A nanobody against a 1,4-dihydroxy-2-naphthoyl-CoA hydrolase

The surface covered by this nanobody took in the target's N-terminal tail, a short strand, and a largely hydrophobic helix face with the loop that follows it. The target was an actinomycete 1,4-dihydroxy-2-naphthoyl-CoA hydrolase, an enzyme of menaquinone biosynthesis. All structures and changes in binding described here were computed, not measured.

Target sequence: MLRTAGTLVERMGIELVEAAPERLVATMPVAGNTQPYGLLHGGASVVLAETLGSVGAALHAGPDRVAVGVDVNATHHRAVREGTVTGTAEPLHLGRTTASYQVVVTDEAGRRVCTARITSQLRDAPPR

Starting nanobody: QVKLEESGGGLVQAGRSLRLSCAASEHNSGFFETGWFRQAPGKERESVAVIDSSGGKTSYADSVKGRFTISRDNAKKTLYLQMNSLKPEDTAVYYCAAGFPGFGYPLSWGQGTQVTVSS

Predicted starting complex, target first:
Amino acid sequence: MLRTAGTLVERMGIELVEAAPERLVATMPVAGNTQPYGLLHGGASVVLAETLGSVGAALHAGPDRVAVGVDVNATHHRAVREGTVTGTAEPLHLGRTTASYQVVVTDEAGRRVCTARITSQLRDAPPR
Amino acid sequence: QVKLEESGGGLVQAGRSLRLSCAASEHNSGFFETGWFRQAPGKERESVAVIDSSGGKTSYADSVKGRFTISRDNAKKTLYLQMNSLKPEDTAVYYCAAGFPGFGYPLSWGQGTQVTVSS
């Protein structure tokens, strides 16, 4: 419960529900994350996906290494006007220096909203 | 998911001490932030104490500061809550919890252990 104020995760209301290298799940409200017409911003889905891919890569790497995002690809399939979306991440590749996740964002009815691929580079923790 | 199991609860007289333990079953338990929460009858669950993955940062509810101490032993995958100078208002079910750094809600909860403080 040590949520850090001012982070993007905090501002967007992203909450982790499940976190293991093999599977991650998080939720994000549509409210507060909308584009000018009141629909969930496509970029918000991308932030949710990036967050899940980054958490997954960090868990795979372990506490002595860091995961740095290097690629994000996303395709938006369906608009969402209200409620909560769920991101579900599963690994595509968990290597020594690279981790890649597919993230699917769904609406409350389980319909596919966004499909994303997140690739991270794994490095030793910074010396400083 | 991290599996958590609390122990050490019981009935204790006001002014006395009790030590709660929480065992984690997952090998990555030392990566997560962990803490103790409590829920008194008819009340909302509240944070009591939280400790980061390394044990370097802690946070306490105002109602327990100076009386309760959270600690963790990452080698033993165990979280502790030392509860001194117990008061009847400390009576609650105490839950061990774990979460990923930077997120507000815990990912995993223990089953809870009852602490009852009699006057």

Numbering runs sequentially along each chain, with no antibody scheme. At the start, the binder's Glu33, Phe37 and Val50 held the target's tail at Met1 and Leu2. Phe100, Phe103 and Leu107 of CDR3 gathered around target Leu16 on the strand, and Phe31 of CDR1 lay over the end of the helix. Each trial was made on the best design so far, called the parent sequence, and compared with it.

Trial 1, E33G/D52E, was classified as strongly affinity-reducing in the prediction. Binder Glu33 had rested against target Leu2 and hydrogen-bonded to its backbone, while Asp52 in CDR2 only grazed that residue. The variant had no reliable pose. Glycine cannot supply a side-chain hydrogen bond, which may have loosened the tail, but neither replacement was tested alone.

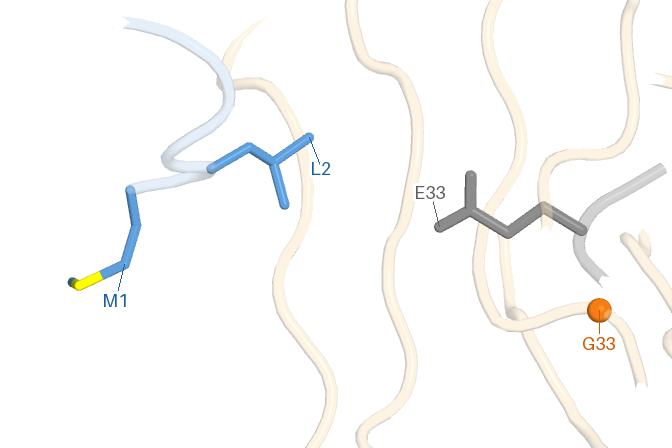
E33G beside target Met1 and Leu2, with the old side chain in gray, the new one in orange and target residues in blue. Each close-up shows one of several predicted models, with close polar atoms joined by dashes; the text goes by what most predictions agree on, which may be fewer bonds.

In trial 2, the G99S variant was predicted to bind far worse than the parent sequence. Gly99 in CDR3 had made no consistent contact with the target, yet with serine the complex could not be modelled with confidence. The contacts did not explain this.

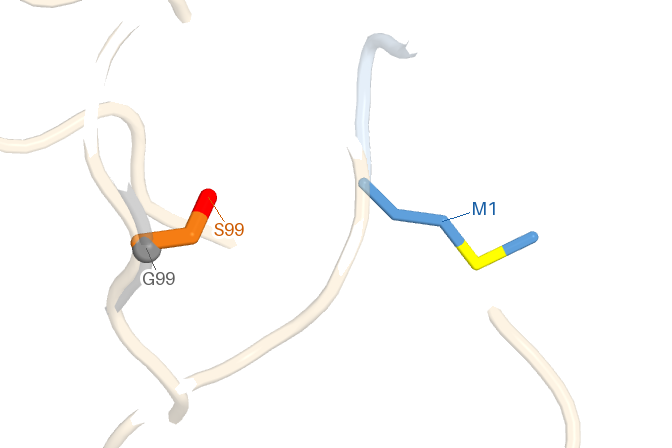
G99S near target Met1, with the variant laid onto the earlier design's pose.

For the modelled complex, F31N/F103L in trial 3 was a strongly affinity-reducing change. Binder Phe31 had covered target Ala58, Leu59, Gly62 and Pro63, and Phe103 had sat among Val9, Ile14, Leu16, Thr51 and Val55. No dependable pose remained. A polar asparagine and a smaller leucine probably served these mostly nonpolar patches poorly, though their effects could not be separated.

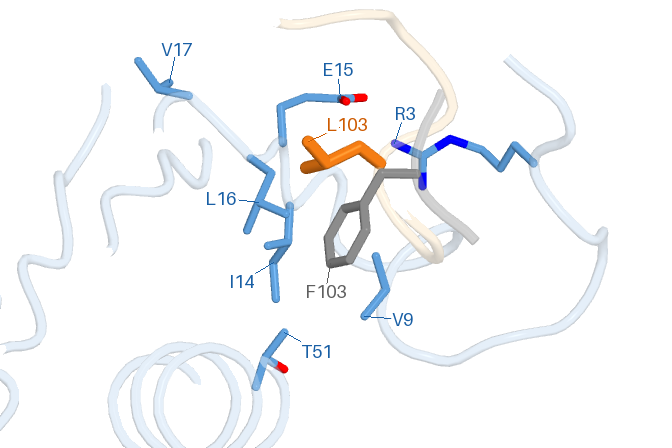
F103L, laid onto the earlier design's pose, with target Val9, Ile14, Leu16, Thr51 and nearby residues.

In trial 4, L107F was expected to make the binder superior to the parent sequence. Leucine had lain along target Leu16, Val17 and Glu18. Phenylalanine kept the first two and met Ala19 in place of Glu18, and binder Gln1 gained a hydrogen bond to the Ala19 backbone. The flat ring seemed to suit the nonpolar parts of the strand, and it was carried forward.

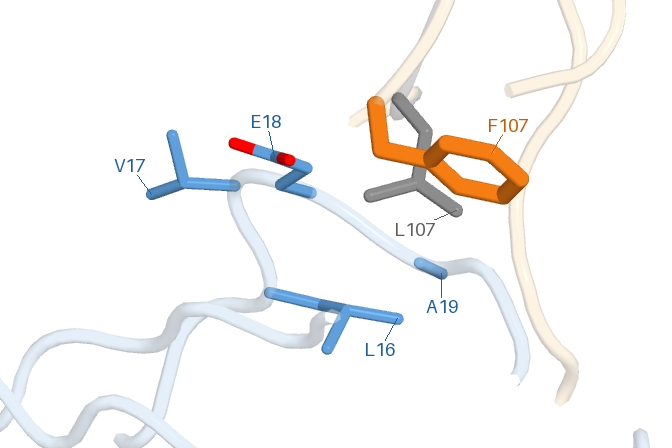
L107F along target Leu16, Val17, Glu18 and Ala19.

Trial 5 repeated G99S on the new parent sequence, and the computed classification was strongly affinity-reducing. Binder Gly99 now brushed target Met1, but the serine variant again lacked a trustworthy pose. So faint a contact hardly accounted for the result.

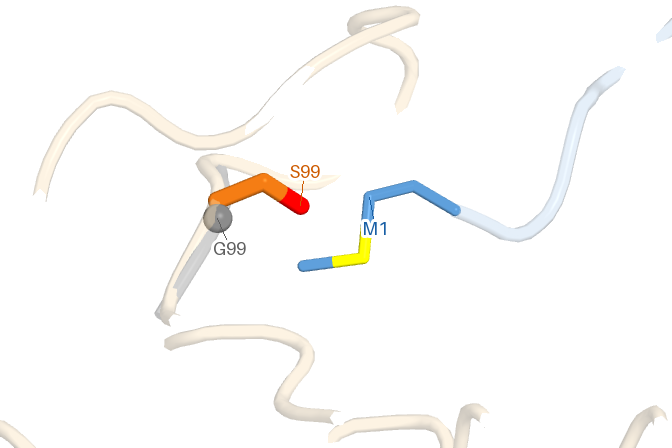
G99S beside target Met1.

Next to the parent sequence, the D52K/G99P variant of trial 6 was predicted to bind far worse. Binder Asp52 and Gly99 had only skimmed target Leu2 and Met1, respectively, and the variant found no convincing pose. Either the charge reversal near the tail or proline's constraint on the CDR3 backbone could have been responsible.

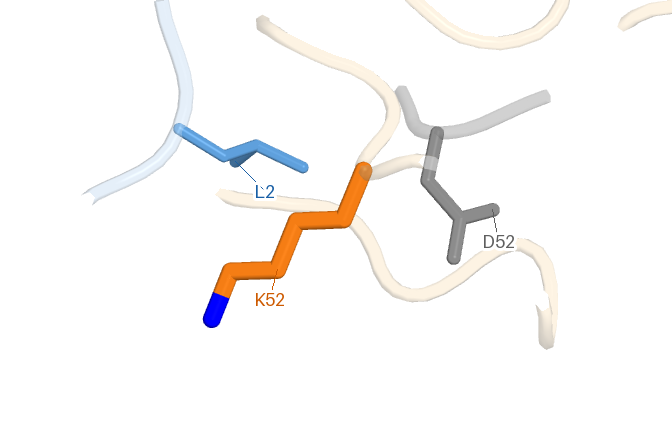
D52K near target Leu2, with the variant laid onto the earlier design's pose.

In trial 7, F31M was an affinity-enhancing change for the modelled complex. Methionine kept the phenylalanine's contacts with target Leu59, Gly62 and Pro63 and gave up Ala58. Since it gained no new partner, the benefit may have come from a flexible nonpolar chain fitting the helix end more comfortably than a rigid ring. Met31 was retained.

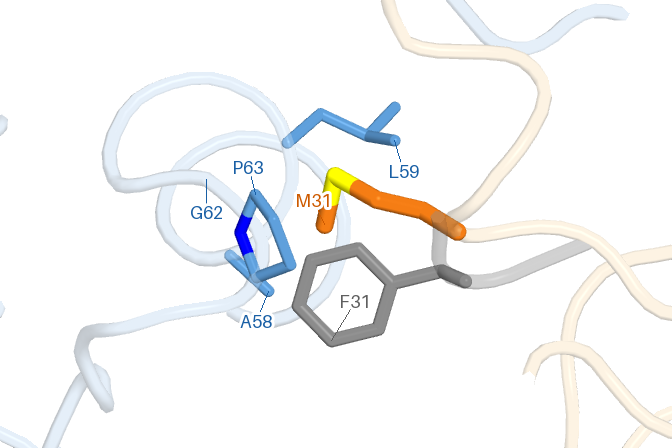
F31M against target Ala58, Leu59, Gly62 and Pro63.

In terms of predicted binding, N28F/G30E in trial 8 improved on the parent sequence. Binder Asn28 had lightly touched target Pro21 and Leu59, whereas Phe28 had no lasting contact. Glu30 reached target Pro63, which glycine had not. That added packing was a plausible cause, although an effect of Phe28 on the shape of CDR1 could not be excluded. Both were kept.

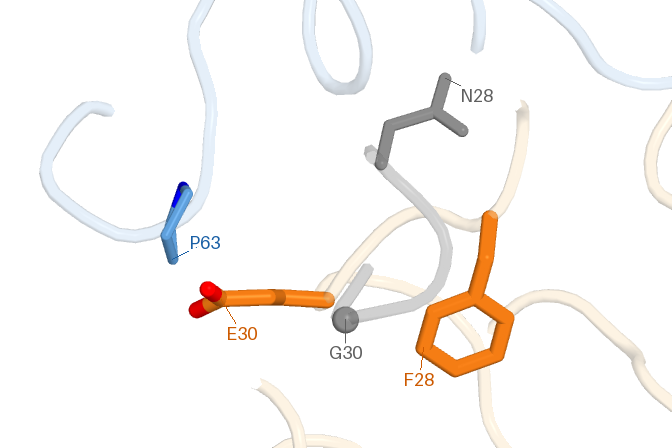
N28F/G30E near target Pro63, with the old binder laid onto the new pose.

Trial 9, G104Q/Y105R, was classified as affinity-enhancing in the prediction. Binder Tyr105 had no steady partner, but arginine formed a salt bridge with target Glu15. Gln104 grazed Met1, as glycine had, and also Arg3. Elsewhere, binder Gln1 gained a hydrogen bond to the Val17 backbone, and Phe103 lost contact with Glu15. Pairing a positive charge with the strand's acidic side chain was the likeliest explanation, though it was not isolated. Both replacements entered the parent sequence.

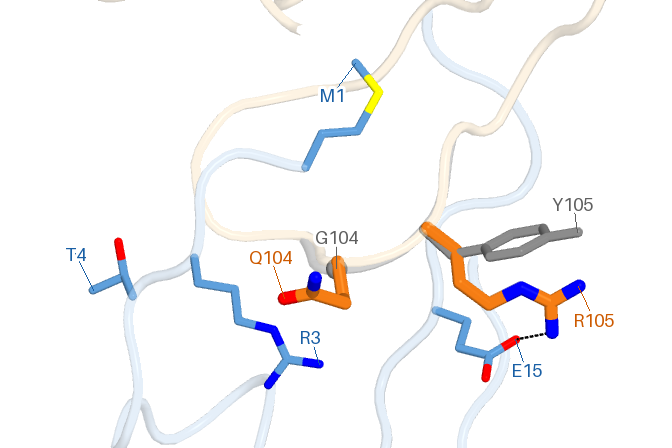
G104Q/Y105R with target Met1, Arg3, Thr4 and Glu15.

Beside that parent sequence, the M31Y/F100L variant of trial 10 was predicted to bind worse. Tyr31 touched target Ala58 and Leu59 but let go of Gly62 and Pro63. Leu100 kept only Leu16, where phenylalanine had also reached Val55 and Leu59. Binder Glu30 gained a salt bridge with target Arg128, while Gln1 lost its bond to Val17. The new charge pair apparently could not make up for thinner packing on the helix and loop.

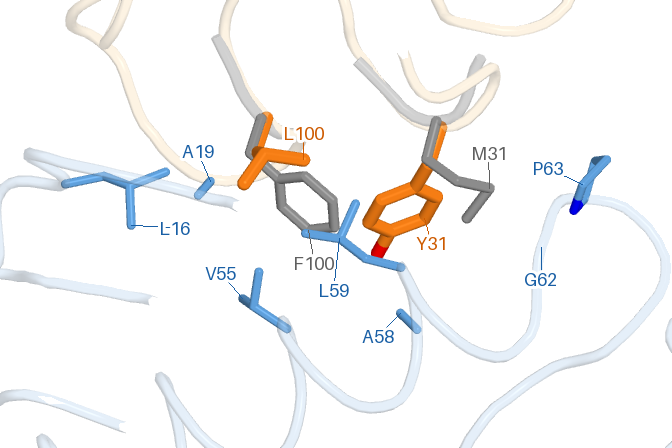
M31Y/F100L with target Leu16, Val55, Leu59, Pro63 and their neighbours.

For the modelled complex, S54N/G99S in trial 11 was roughly affinity-neutral and was not adopted. Binder Asn54, like serine, only skimmed target Arg128. Ser99 sat more closely against Met1 than glycine had, while Gln1 lost its bond to Val17 and Phe100 its contact with Leu16. Serine at 99 was therefore tolerated here, unlike before. The intervening replacements may have steadied the complex, but the contacts did not settle the reason.

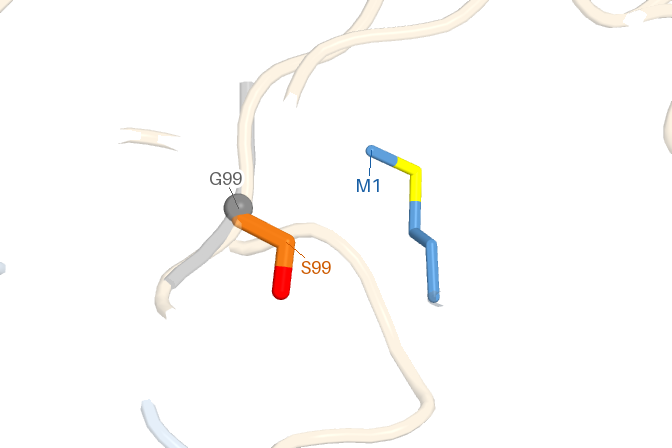
G99S against target Met1.

In trial 12, F32I/F107W was expected to leave the binder far inferior to the parent sequence. Binder Phe32 had pressed on target Leu59, which isoleucine scarcely reached, and neighbouring Met31 lost Leu59 too. Trp107 kept Leu16, Val17 and Ala19 and added Glu18, but Gln1 lost its bond to Val17. A weaker hold on Leu59, crowding by the larger ring, or both may have been the cause.

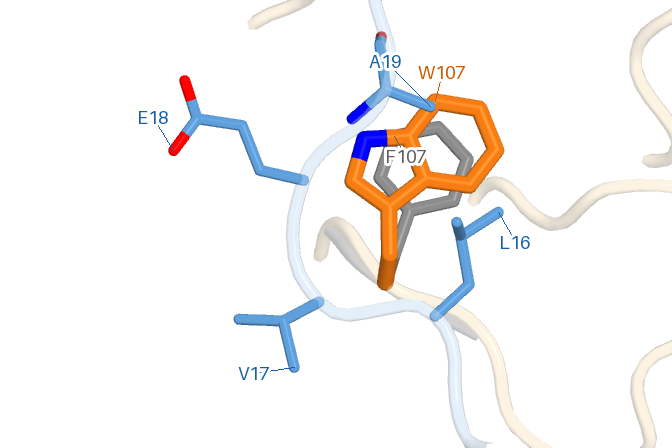
F107W along target Leu16, Val17, Glu18 and Ala19.

Trial 13, S59R, received a computed classification of about affinity-neutral. Binder Ser59 in CDR2 had only brushed target Leu2, whereas arginine lay against it and hydrogen-bonded to the Met1 backbone. The bond from binder Gln1 to target Val17 was lost, perhaps cancelling the gain. The parent sequence stood.

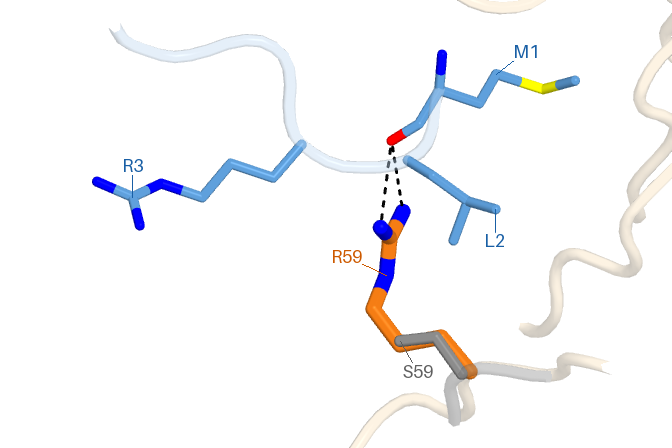
S59R with target Met1, Leu2 and Arg3.

In trial 14, the S54N variant was predicted to bind about as well as the parent sequence. Asparagine made fuller contact with target Arg128 than serine had, but touching this presumably mobile C-terminal residue seemed to add little. It was not kept.

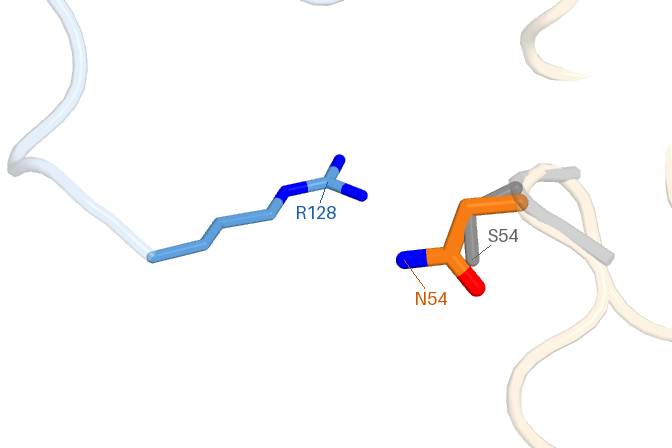
S54N beside target Arg128.

In trial 15, E33I/F103V was a strongly affinity-reducing change for the modelled complex, and the binder took a different pose. Binder Glu33 had hydrogen-bonded to the backbone of target Met1 and Leu2, whereas Ile33 lay against Leu16. Phe103 had packed among Val9, Leu16, Thr51 and Val55 and shared a backbone hydrogen bond with Met1, but Val103 had no stable contact. The pair probably removed a polar anchor and a hydrophobic one together.

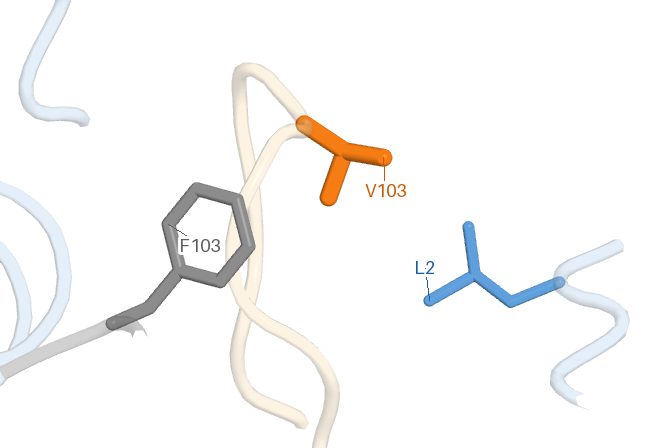
F103V with target Leu2, the old binder laid onto the new pose.

In terms of predicted binding, S29G/P106L in trial 16 fell far below the parent sequence. Binder Ser29 had grazed target Leu59 and Pro106 had rested on Met1, and neither new residue held a contact. The hydrogen bonds from Glu33 and Phe103 to Met1 disappeared, as did that from Gln1 to Val17. Proline's rigid ring may have shaped CDR3 around the tail, although added flexibility at position 29 could also have contributed.

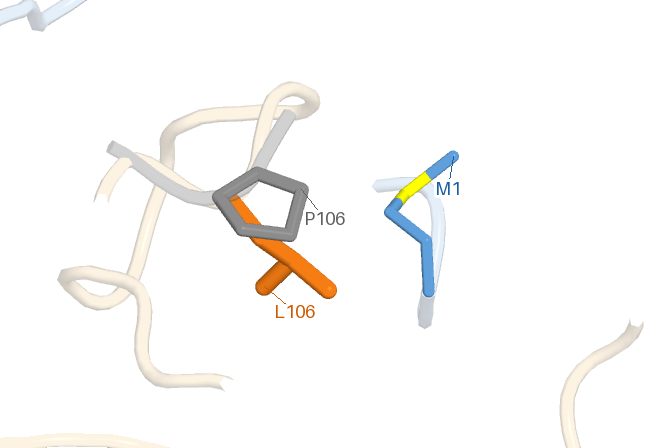
P106L beside target Met1.

The best design overall came from trial 9 and carried N28F/G30E/F31M/G104Q/Y105R/L107F. It was predicted to bind far better than the starting nanobody, with a confidently modelled interface.

Final nanobody: QVKLEESGGGLVQAGRSLRLSCAASEHFSEMFETGWFRQAPGKERESVAVIDSSGGKTSYADSVKGRFTISRDNAKKTLYLQMNSLKPEDTAVYYCAAGFPGFQRPFSWGQGTQVTVSS

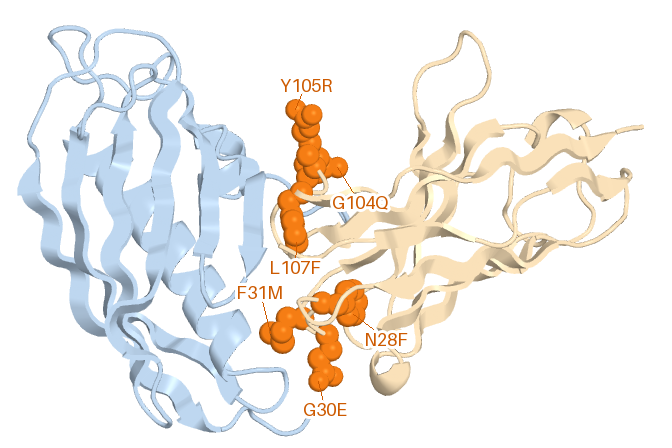
The whole final complex, with the target in pale blue, the binder in pale orange and side chains that differ from the start as orange spheres.

Overall, the predictions favored a binder that held the tail, strand and helix together. At the target's Met1 and Leu2, they favored hydrogen bonds from binder Glu33, with nonpolar support from Phe37, Val50 and Pro106. The patch around target Leu16 and Val55 suited the aromatic rings of Phe100 and Phe103. Along the strand, phenylalanine outdid leucine at binder position 107, Arg105 complemented target Glu15, and Gln1 bonded to the backbone. From target Leu59 to Pro63, the preferred arrangement was a flexible, nonpolar Met31 flanked by Glu30 and Phe32.

The predictions argued against smaller side chains at binder positions 32, 100 and 103, tryptophan at 107, and the loss of Glu33 or Pro106, although each of these came from paired replacements. Glycine was the safest choice at 99, where serine was tolerated in only one background, and extra contacts from positions 54 and 59 brought no predicted gain.